The target is carbon monoxide dehydrogenase from a Deltaproteobacteria bacterium, possibly a single domain of it.

Target sequence: MIFDGKIDLDVPLQKAWDFLIDINKFSTCLPGIDEVKQIDDKTFDGMISANVGPISGKFNFRSTILESRPPEQMVVRTQGTDTVTKSTVNADMTVDLHSMSETKSQMDYKADVQIKGRLGILGDMVLRATATLILQEFTRRLRKGLGEQV

Starting minibinder: SNSFAVAFFGTLIFVLYVLDYVYTAKKNGDKEAIKEVKEAAKKLKDPTAKKVLLKAIELVEKED

Here is the predicted structure of the unmutated complex.
Amino acid sequence: MIFDGKIDLDVPLQKAWDFLIDINKFSTCLPGIDEVKQIDDKTFDGMISANVGPISGKFNFRSTILESRPPEQMVVRTQGTDTVTKSTVNADMTVDLHSMSETKSQMDYKADVQIKGRLGILGDMVLRATATLILQEFTRRLRKGLGEQV
Amino acid sequence: SNSFAVAFFGTLIFVLYVLDYVYTAKKNGDKEAIKEVKEAAKKLKDPTAKKVLLKAIELVEKED
Repeated sequence: MIFDGKIDLDVPLQKAWDFLIDINKFSTCLPGIDEVKQIDDKTFDGMISANVGPISGKFNFRSTILESRPPEQMVVRTQGTDTVTKSTVNADMTVDLHSMSETKSQMDYKADVQIKGRLGILGDMVLRATATLILQEFTRRLRKGLGEQV
Repeated sequence: SNSFAVAFFGTLIFVLYVLDYVYTAKKNGDKEAIKEVKEAAKKLKDPTAKKVLLKAIELVEKED
């Protein structure tokens, strides 16, 4: 399943790039991400804990940089599994940054997400709508973070 | 390094765990379970996670 879009940013290319690679600015949005362990220059392991009311789940993942061409492109593969739902998630994300002017840039993203097992039962419509909601909130946080740097 | 992609993936998985529970509760007619999850979601400290989760729960509730 593929999600894509374009986000216009009122900052130069390099500032957009530096913000996108700063995990501290994005990880504070993620109440469930724990225990990130760097395996090598391009690979790290993490765990997602979902503890919301009656819900308790743990999902182990590995994230690998497939391509990095600063300040213009990052391609990341994330793979994870868990035994509780017997689900496997594989996601490839490509982010391309383009300079539109000395003060403006554009971020193009493409994510290919494949879900197998119990979590895949939710269906394409729910998954696509959820991914869209996440990207909308990430865009707001990205613009707010870039504005606060000024 | 790969912070945006990890943030997106992690948030997606977190939300999908909750939606799996809500879907199962809906299938079983367990409206009280769905209410409990919504109340727990409202108590989340992260405004992004809270907003996304509450909207996504609503989508699952409306699905036939």

Every structure and binding outcome described here is a computational prediction, not a measurement.

## Trial 1: Position 51

The first change is lysine 51 to asparagine, in the binder's third helix. The lysine forms a salt bridge with the target's Glu137 but also lies near the positively charged Arg140.

Predicted affinity is retained, and the starting sequence remains the working design. Asn51 only grazes Glu137, so losing an attraction and a repulsion together may even out.

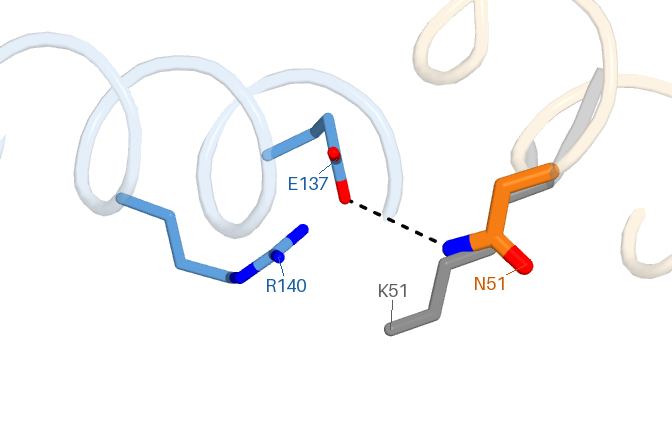
Lysine 51 to asparagine near Glu137 and Arg140, with the old side chain gray, the new one orange and target residues blue. In every panel, a dashed line is a polar contact in that particular model; some don't hold up in repeat predictions, and the text doesn't count them.

## Trial 2: Position 12

In the binder's first helix, leucine 12 changes to phenylalanine. The leucine touches the target's Val113, Leu127 and Ile134.

Modelled binding comes out stronger, making this the working design. Phe12 meets the target's Ile115, Thr130, Ala131 and Ile134, and probably fills this largely nonpolar space more completely.

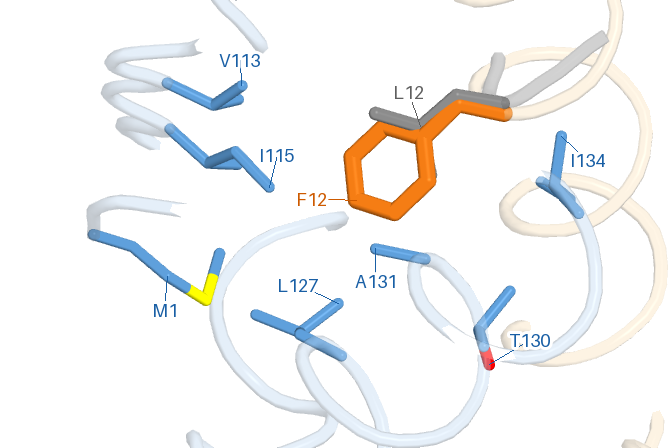
Leucine 12 to phenylalanine among the target's Ile115, Leu127, Thr130, Ala131 and Ile134.

## Trial 3: Position 9

Nearby, phenylalanine 9 changes to asparagine. The ring rests on the target's strands, against Ile48, Phe59, Phe61, Thr78, Val89 and Ala91.

Computed affinity slips, and the change is dropped. Asn9 hydrogen bonds to the target's Thr78, which seems poor compensation for the lost hydrophobic packing.

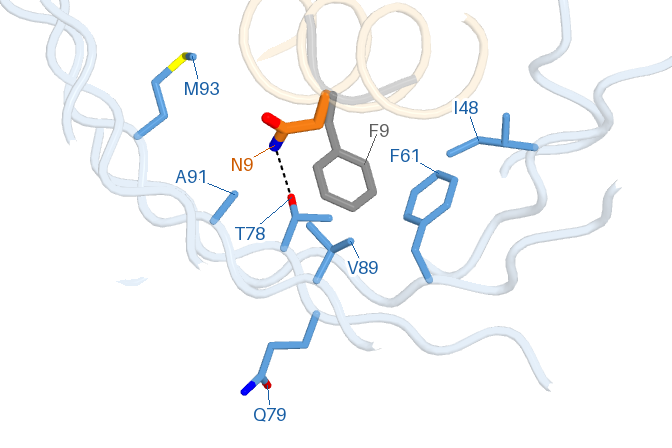
Phenylalanine 9 to asparagine near the target's Ile48, Phe61, Thr78 and Val89.

## Trial 4: Positions 12 and 60

This trial pairs phenylalanine 12 to leucine with valine 60 to asparagine. Phe12 sits between the target's Ile115 and Ile134, while Val60 brushes its Val126.

The predicted effect is much weaker binding, so neither change stays. Leu12 loses the target's Ile115 and Ala131, and Asn60 remains peripheral. This fits the ring's benefit in trial 2, though Asn60 may share the cost.

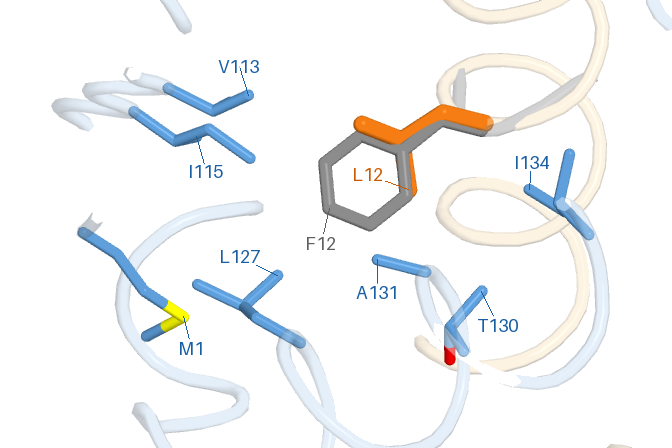
Phenylalanine 12 to leucine beside the target's Ile115, Thr130, Ala131 and Ile134.

## Trial 5: Positions 10, 17 and 40

The changes are glycine 10 to leucine, tyrosine 17 to glutamate and alanine 40 to glycine. Gly10 makes little contact, Tyr17 hydrogen bonds to the target's Asp82 and Lys58 backbone, and Ala40 touches its Val52.

Expected affinity holds level, and the working design stands. Glu17 loses those hydrogen bonds and brings a like charge near Asp82, while Gly40 retains little contact. Leu10 reaches the target's Ile33, Ile48 and Phe61, perhaps offsetting the losses.

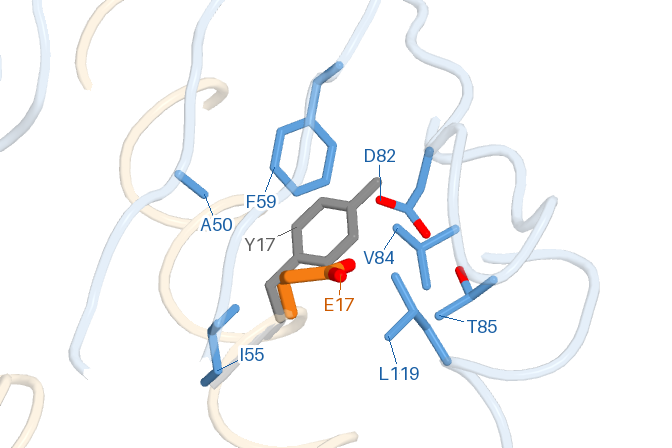
Tyrosine 17 to glutamate near the target's Ala50, Phe59 and Asp82.

## Trial 6: Positions 14 and 18

Phenylalanine 14 changes to alanine and valine 18 to threonine. Phe14 covers the target's Pro31, Ala50 and Val52, and Val18 meets its Val52 and Ile55.

Modelled binding comes out far weaker, and the pair is discarded. Ala14 hardly reaches the target, and Thr18 keeps only Ile55. Together they probably leave a hydrophobic patch poorly covered.

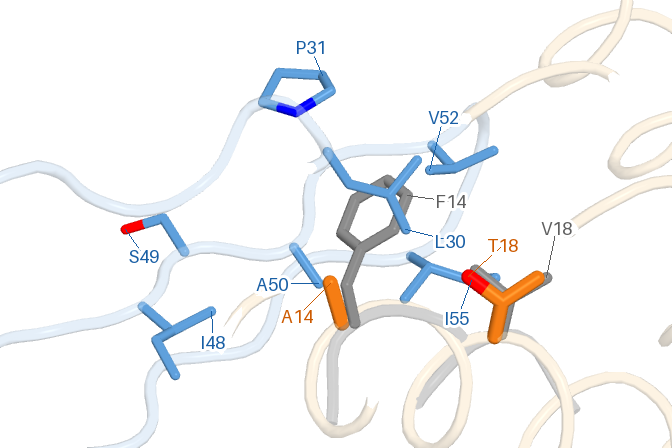
Phenylalanine 14 to alanine and valine 18 to threonine by the target's Pro31, Ala50, Val52 and Ile55.

## Trial 7: Positions 6 and 63

Next come valine 6 to glutamate and glutamate 63 to glutamine. Val6 touches the target's Phe44 and Phe61, while Glu63, in the binder's tail, skims its Leu122, Met125 and Val126.

Predicted affinity climbs, and both changes enter the working design. Glu6 hydrogen bonds to the target's Ser63, and the binder's Gln63 to the backbone of the target's Leu122. Either bond, or both, could explain the gain.

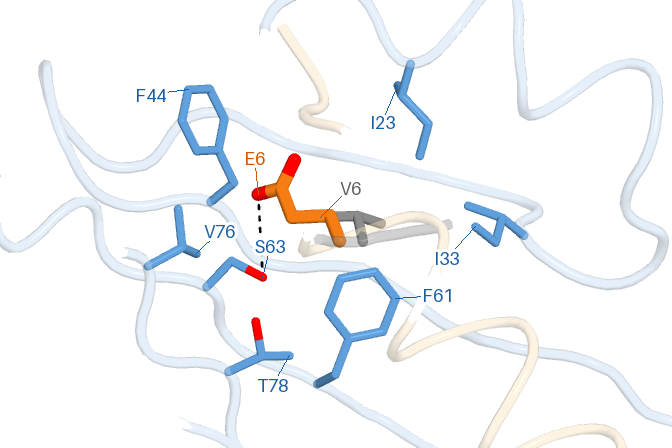
Valine 6 to glutamate near the target's Phe44, Phe61 and Ser63.

## Trial 8: Positions 14, 18 and 49

This trial combines phenylalanine 14 to tyrosine, valine 18 to tryptophan and alanine 49 to phenylalanine. The old residues line the target patch formed by Pro31, Ala50, Val52 and Ile55.

Binding is predicted to strengthen, and all three changes are carried forward. Tyr14 touches the target's Pro31, Gly32 and Ala50, Trp18 its Val52 and Ile55, and Phe49 its Pro31. Larger rings plausibly bury more of the same patch, though their individual shares are unknown.

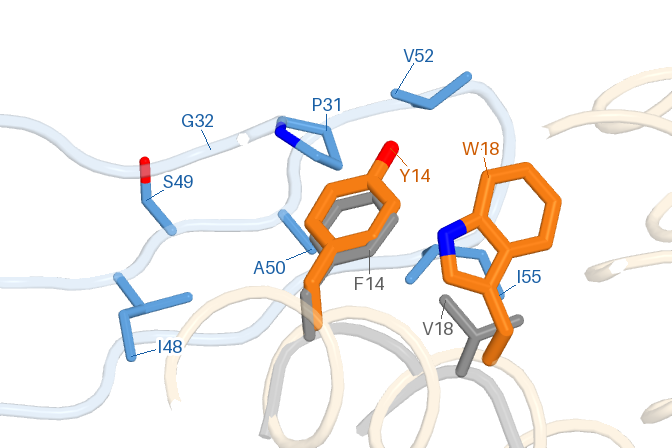
Phenylalanine 14 to tyrosine and valine 18 to tryptophan by the target's Pro31, Gly32, Ala50, Val52 and Ile55.

## Trial 9: Positions 7, 16 and 63

The changes are alanine 7 to glycine, leucine 16 to methionine and glutamine 63 to lysine. On the target, Ala7 touches Ile23, Leu30 and Phe138, Leu16 touches Leu127, and Gln63 bonds to the Leu122 backbone.

Computed affinity is diminished, so the set is rejected. Met16 adds the target's Ile115 and Leu119, but Gly7 makes only faint contact and Lys63 lacks the hydrogen bond. Those losses, and glycine's tendency to loosen helices, may outweigh the addition.

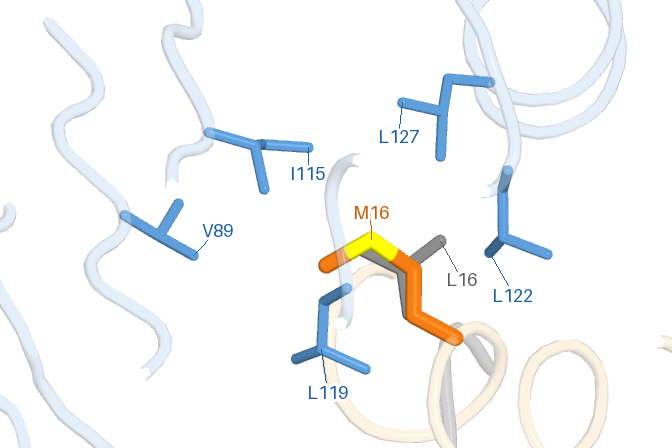
Leucine 16 to methionine among the target's Ile115, Leu119 and Leu127.

## Trial 10: Positions 11 and 20

Threonine 11 changes to phenylalanine and aspartate 20 to tryptophan. Thr11 lies against the target's Ile134 and Phe138, and Asp20 forms a salt bridge with its Arg118.

Expected binding comes out weaker, leaving the working design unchanged. Phe11 additionally reaches the target's Leu30 and Pro31, and Trp20 its Ile55 and Thr85. The salt bridge is gone, however, and that loss or crowding by the rings may be responsible.

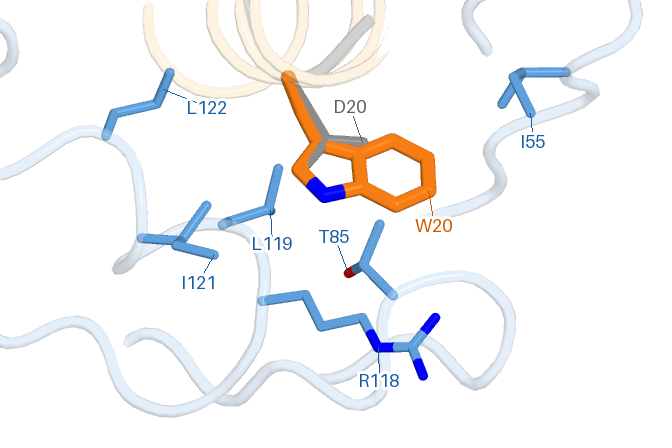
Aspartate 20 to tryptophan near the target's Ile55, Thr85, Arg118 and Leu119.

## Trial 11: Position 37

In the binder's second helix, valine 37 changes to tryptophan. The valine touches the target's Ile55.

Modelled affinity falls sharply, and the valine stays. Trp37 meets the target's Pro54 instead, and the binder's Tyr17 and Leu19 each lose some contact. The bulky ring may disturb how the helices sit, but the contacts alone do not explain so large a drop.

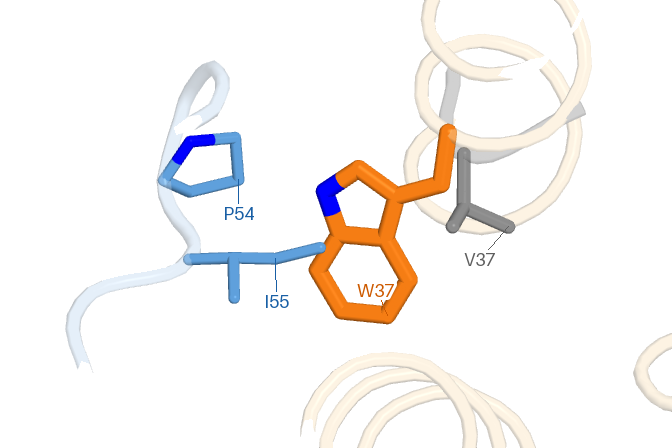
Valine 37 to tryptophan beside the target's Pro54 and Ile55.

## Trial 12: Position 20

Here aspartate 20 changes to glutamate. The aspartate pairs with the target's Arg118 and touches its Leu119.

Binding is predicted to get neither stronger nor weaker, so Asp20 remains. Glu20 preserves the same interactions, suggesting that either acid's length suits this site.

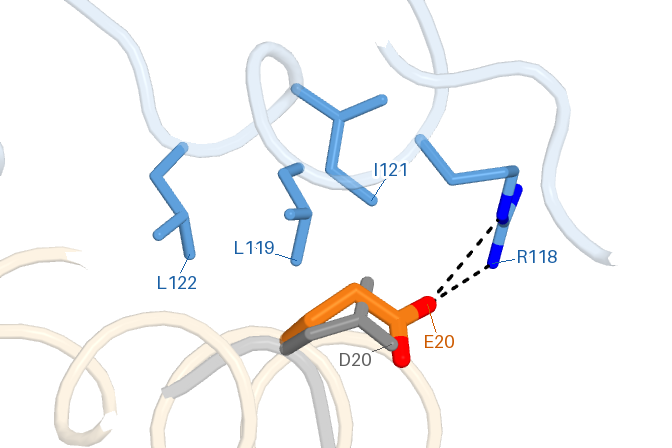
Aspartate 20 to glutamate beside the target's Arg118 and Leu119.

## Trial 13: Position 2

In the binder's opening loop, asparagine 2 changes to histidine. Asn2 touches the target's Ile23 and Phe44 and shares a backbone hydrogen bond with Ile23.

Computed affinity is retained, and the change is not adopted. His2 trades the target's Phe44 for Ile33 and keeps the backbone bond, which probably depends little on the side chain.

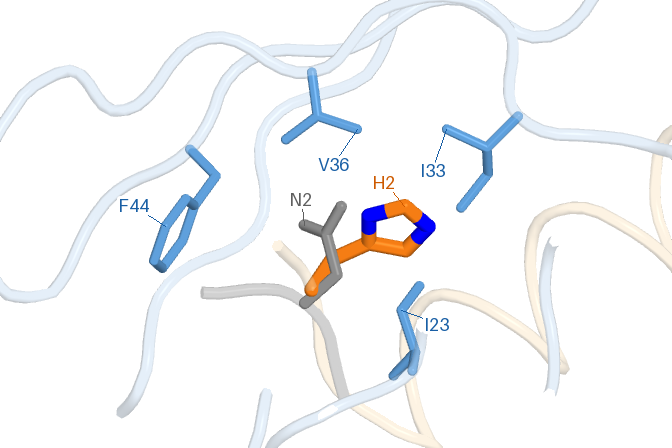
Asparagine 2 to histidine near the target's Ile23, Ile33 and Phe44.

## Trial 14: Positions 36 and 44

Glutamate 36 changes to leucine and leucine 44 to valine. The old residues only graze the target, at Pro54 and Val52 respectively.

Predicted binding comes out weaker, and both changes are dropped. Leu36 remains marginal, and Val44 has no consistent contact. The binder's Thr48 loses its hydrogen bond to the target's Glu137, hinting at an indirect shift around the loop holding position 44.

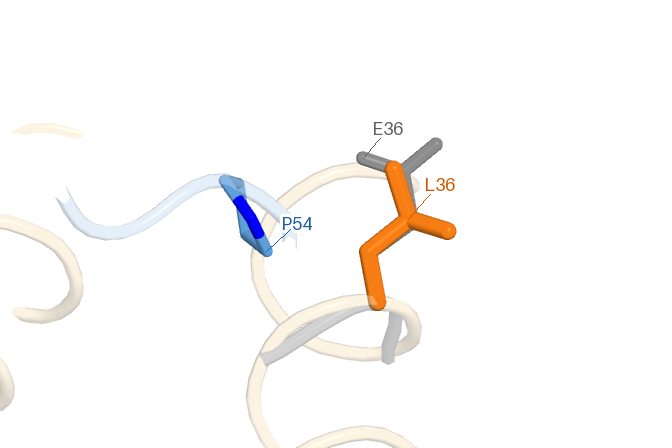
Glutamate 36 to leucine beside the target's Pro54.

## Trial 15: Position 46

In the loop before the binder's third helix, aspartate 46 changes to asparagine. The aspartate forms a salt bridge with the target's Arg141.

Expected affinity slips, so Asp46 stays. Asn46 merely brushes the target's Cys29. Since the two side chains are similar in size, the missing charge is the likely cause.

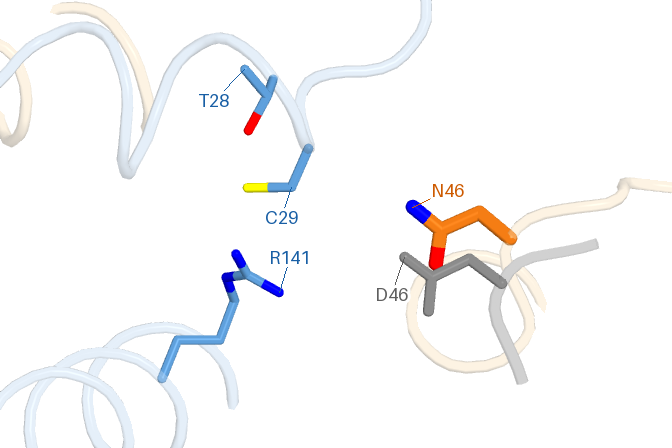
Aspartate 46 to asparagine near the target's Cys29 and Arg141.

## Trial 16: Positions 6, 16 and 20

The changes are glutamate 6 to arginine, leucine 16 to aspartate and aspartate 20 to glutamate. On the target, Glu6 bonds to Ser63, Leu16 touches Leu127, and Asp20 pairs with Arg118.

Binding is predicted to get much weaker, and the set is discarded. The binder cannot be placed reliably, so its new contacts are unknown. Glu20 was tolerated alone, which points toward the long, positive Arg6, the charged Asp16 in nonpolar surroundings, or both.

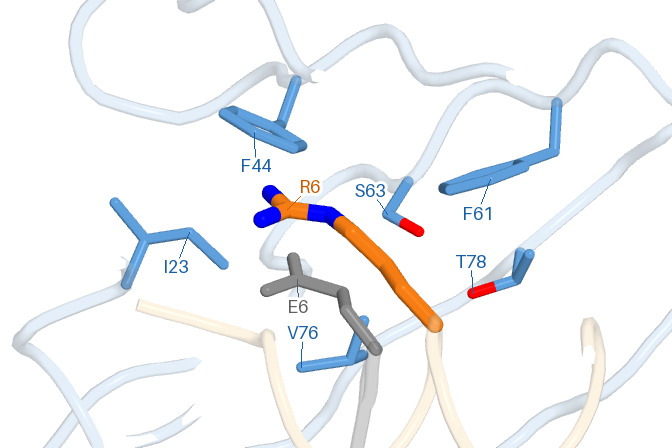
Glutamate 6 to arginine, with the target's Phe44, Ser63 and Val76.

## Trial 17: Positions 5 and 6

Alanine 5 changes to valine and glutamate 6 to asparagine. Ala5 touches the target's Val76 and Met93, and Glu6 hydrogen bonds to its Ser63.

Modelled affinity is preserved, and the working design carries on unchanged. Val5 keeps the same neighbors and Asn6 keeps the bond, suggesting that position 6 can do its job without a charge.

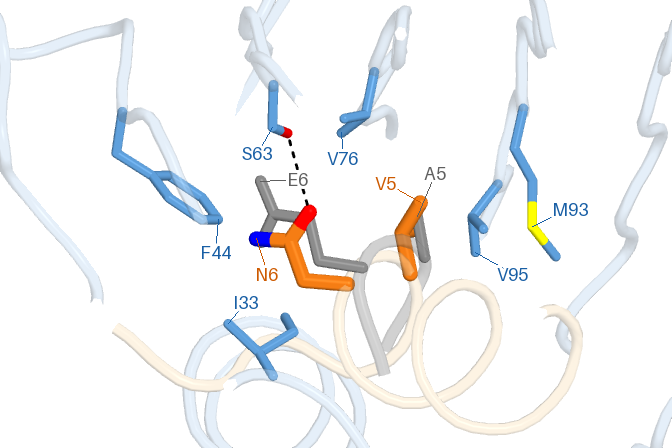
Glutamate 6 to asparagine and alanine 5 to valine near the target's Phe44, Ser63, Val76 and Met93.

## Trial 18: Positions 6, 56 and 63

This trial combines glutamate 6 to valine, alanine 56 to serine and glutamine 63 to alanine. Glu6 and Gln63 hydrogen bond to the target's Ser63 and Leu122, while Ala56 skims its Thr130 and Leu133.

Computed binding comes out far weaker, and none of the changes is kept. Val6 returns to the target's Phe44 and Phe61, Ser56 remains peripheral, and Ala63 just grazes Val126. Both hydrogen bonds gained in trial 7 disappear, a plausible cause, though no single change is isolated.

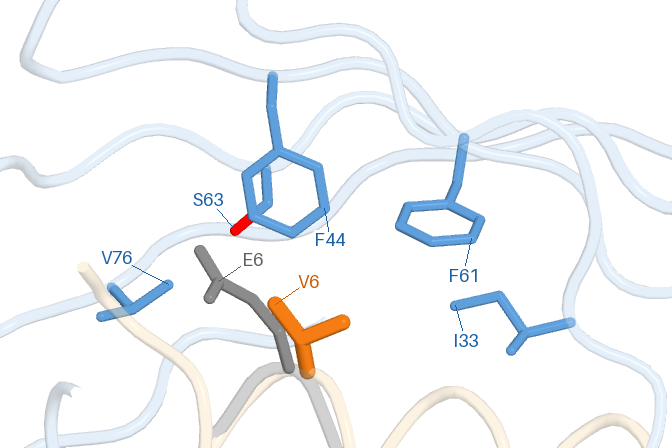
Glutamate 6 to valine near the target's Phe44, Phe61 and Ser63.

## What the predictions favor

The best design overall comes from trial 8 and is predicted to bind far better than the starting sequence, with a confidently modelled interface. It carries Glu6, Phe12, Tyr14, Trp18, Phe49 and Gln63.

Final sequence: SNSFAEAFFGTFIYVLYWLDYVYTAKKNGDKEAIKEVKEAAKKLKDPTFKKVLLKAIELVEKQD

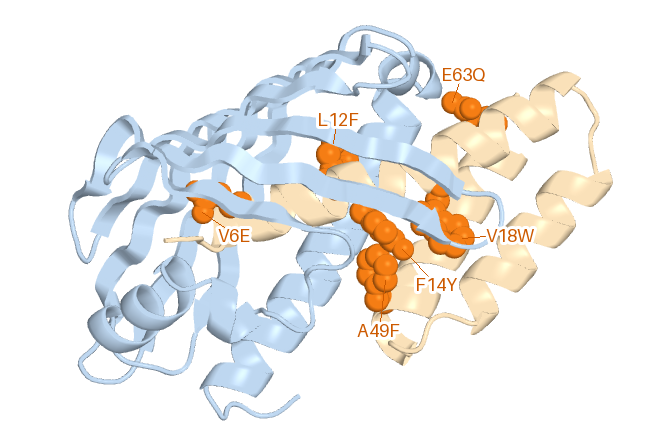
The final complex, with the target pale blue, the binder pale orange and side chains that differ from the start as orange spheres.

The predictions favor a first helix that lays hydrophobic side chains between the target's strands and helices. Phenylalanine is preferred at binder positions 9 and 12, supported by the untested Phe4 and Phe8. Aromatic residues at 14, 18 and 49, assessed as a group, suit the target patch spanning Pro31, Ala50, Val52 and Ile55.

Around this core, the models favor acids at binder positions 20 and 46, facing the target's Arg118 and Arg141. They also favor glutamate or asparagine at 6, bonding to the target's Ser63, together with glutamine at 63, bonding to its Leu122 backbone.

The predictions argue against shrinking the core rings, removing the charge at 46 or placing tryptophan at 37. With less certainty, because other changes came alongside, they also discourage glycine at 7, aspartate at 16, arginine at 6 and tryptophan at 20.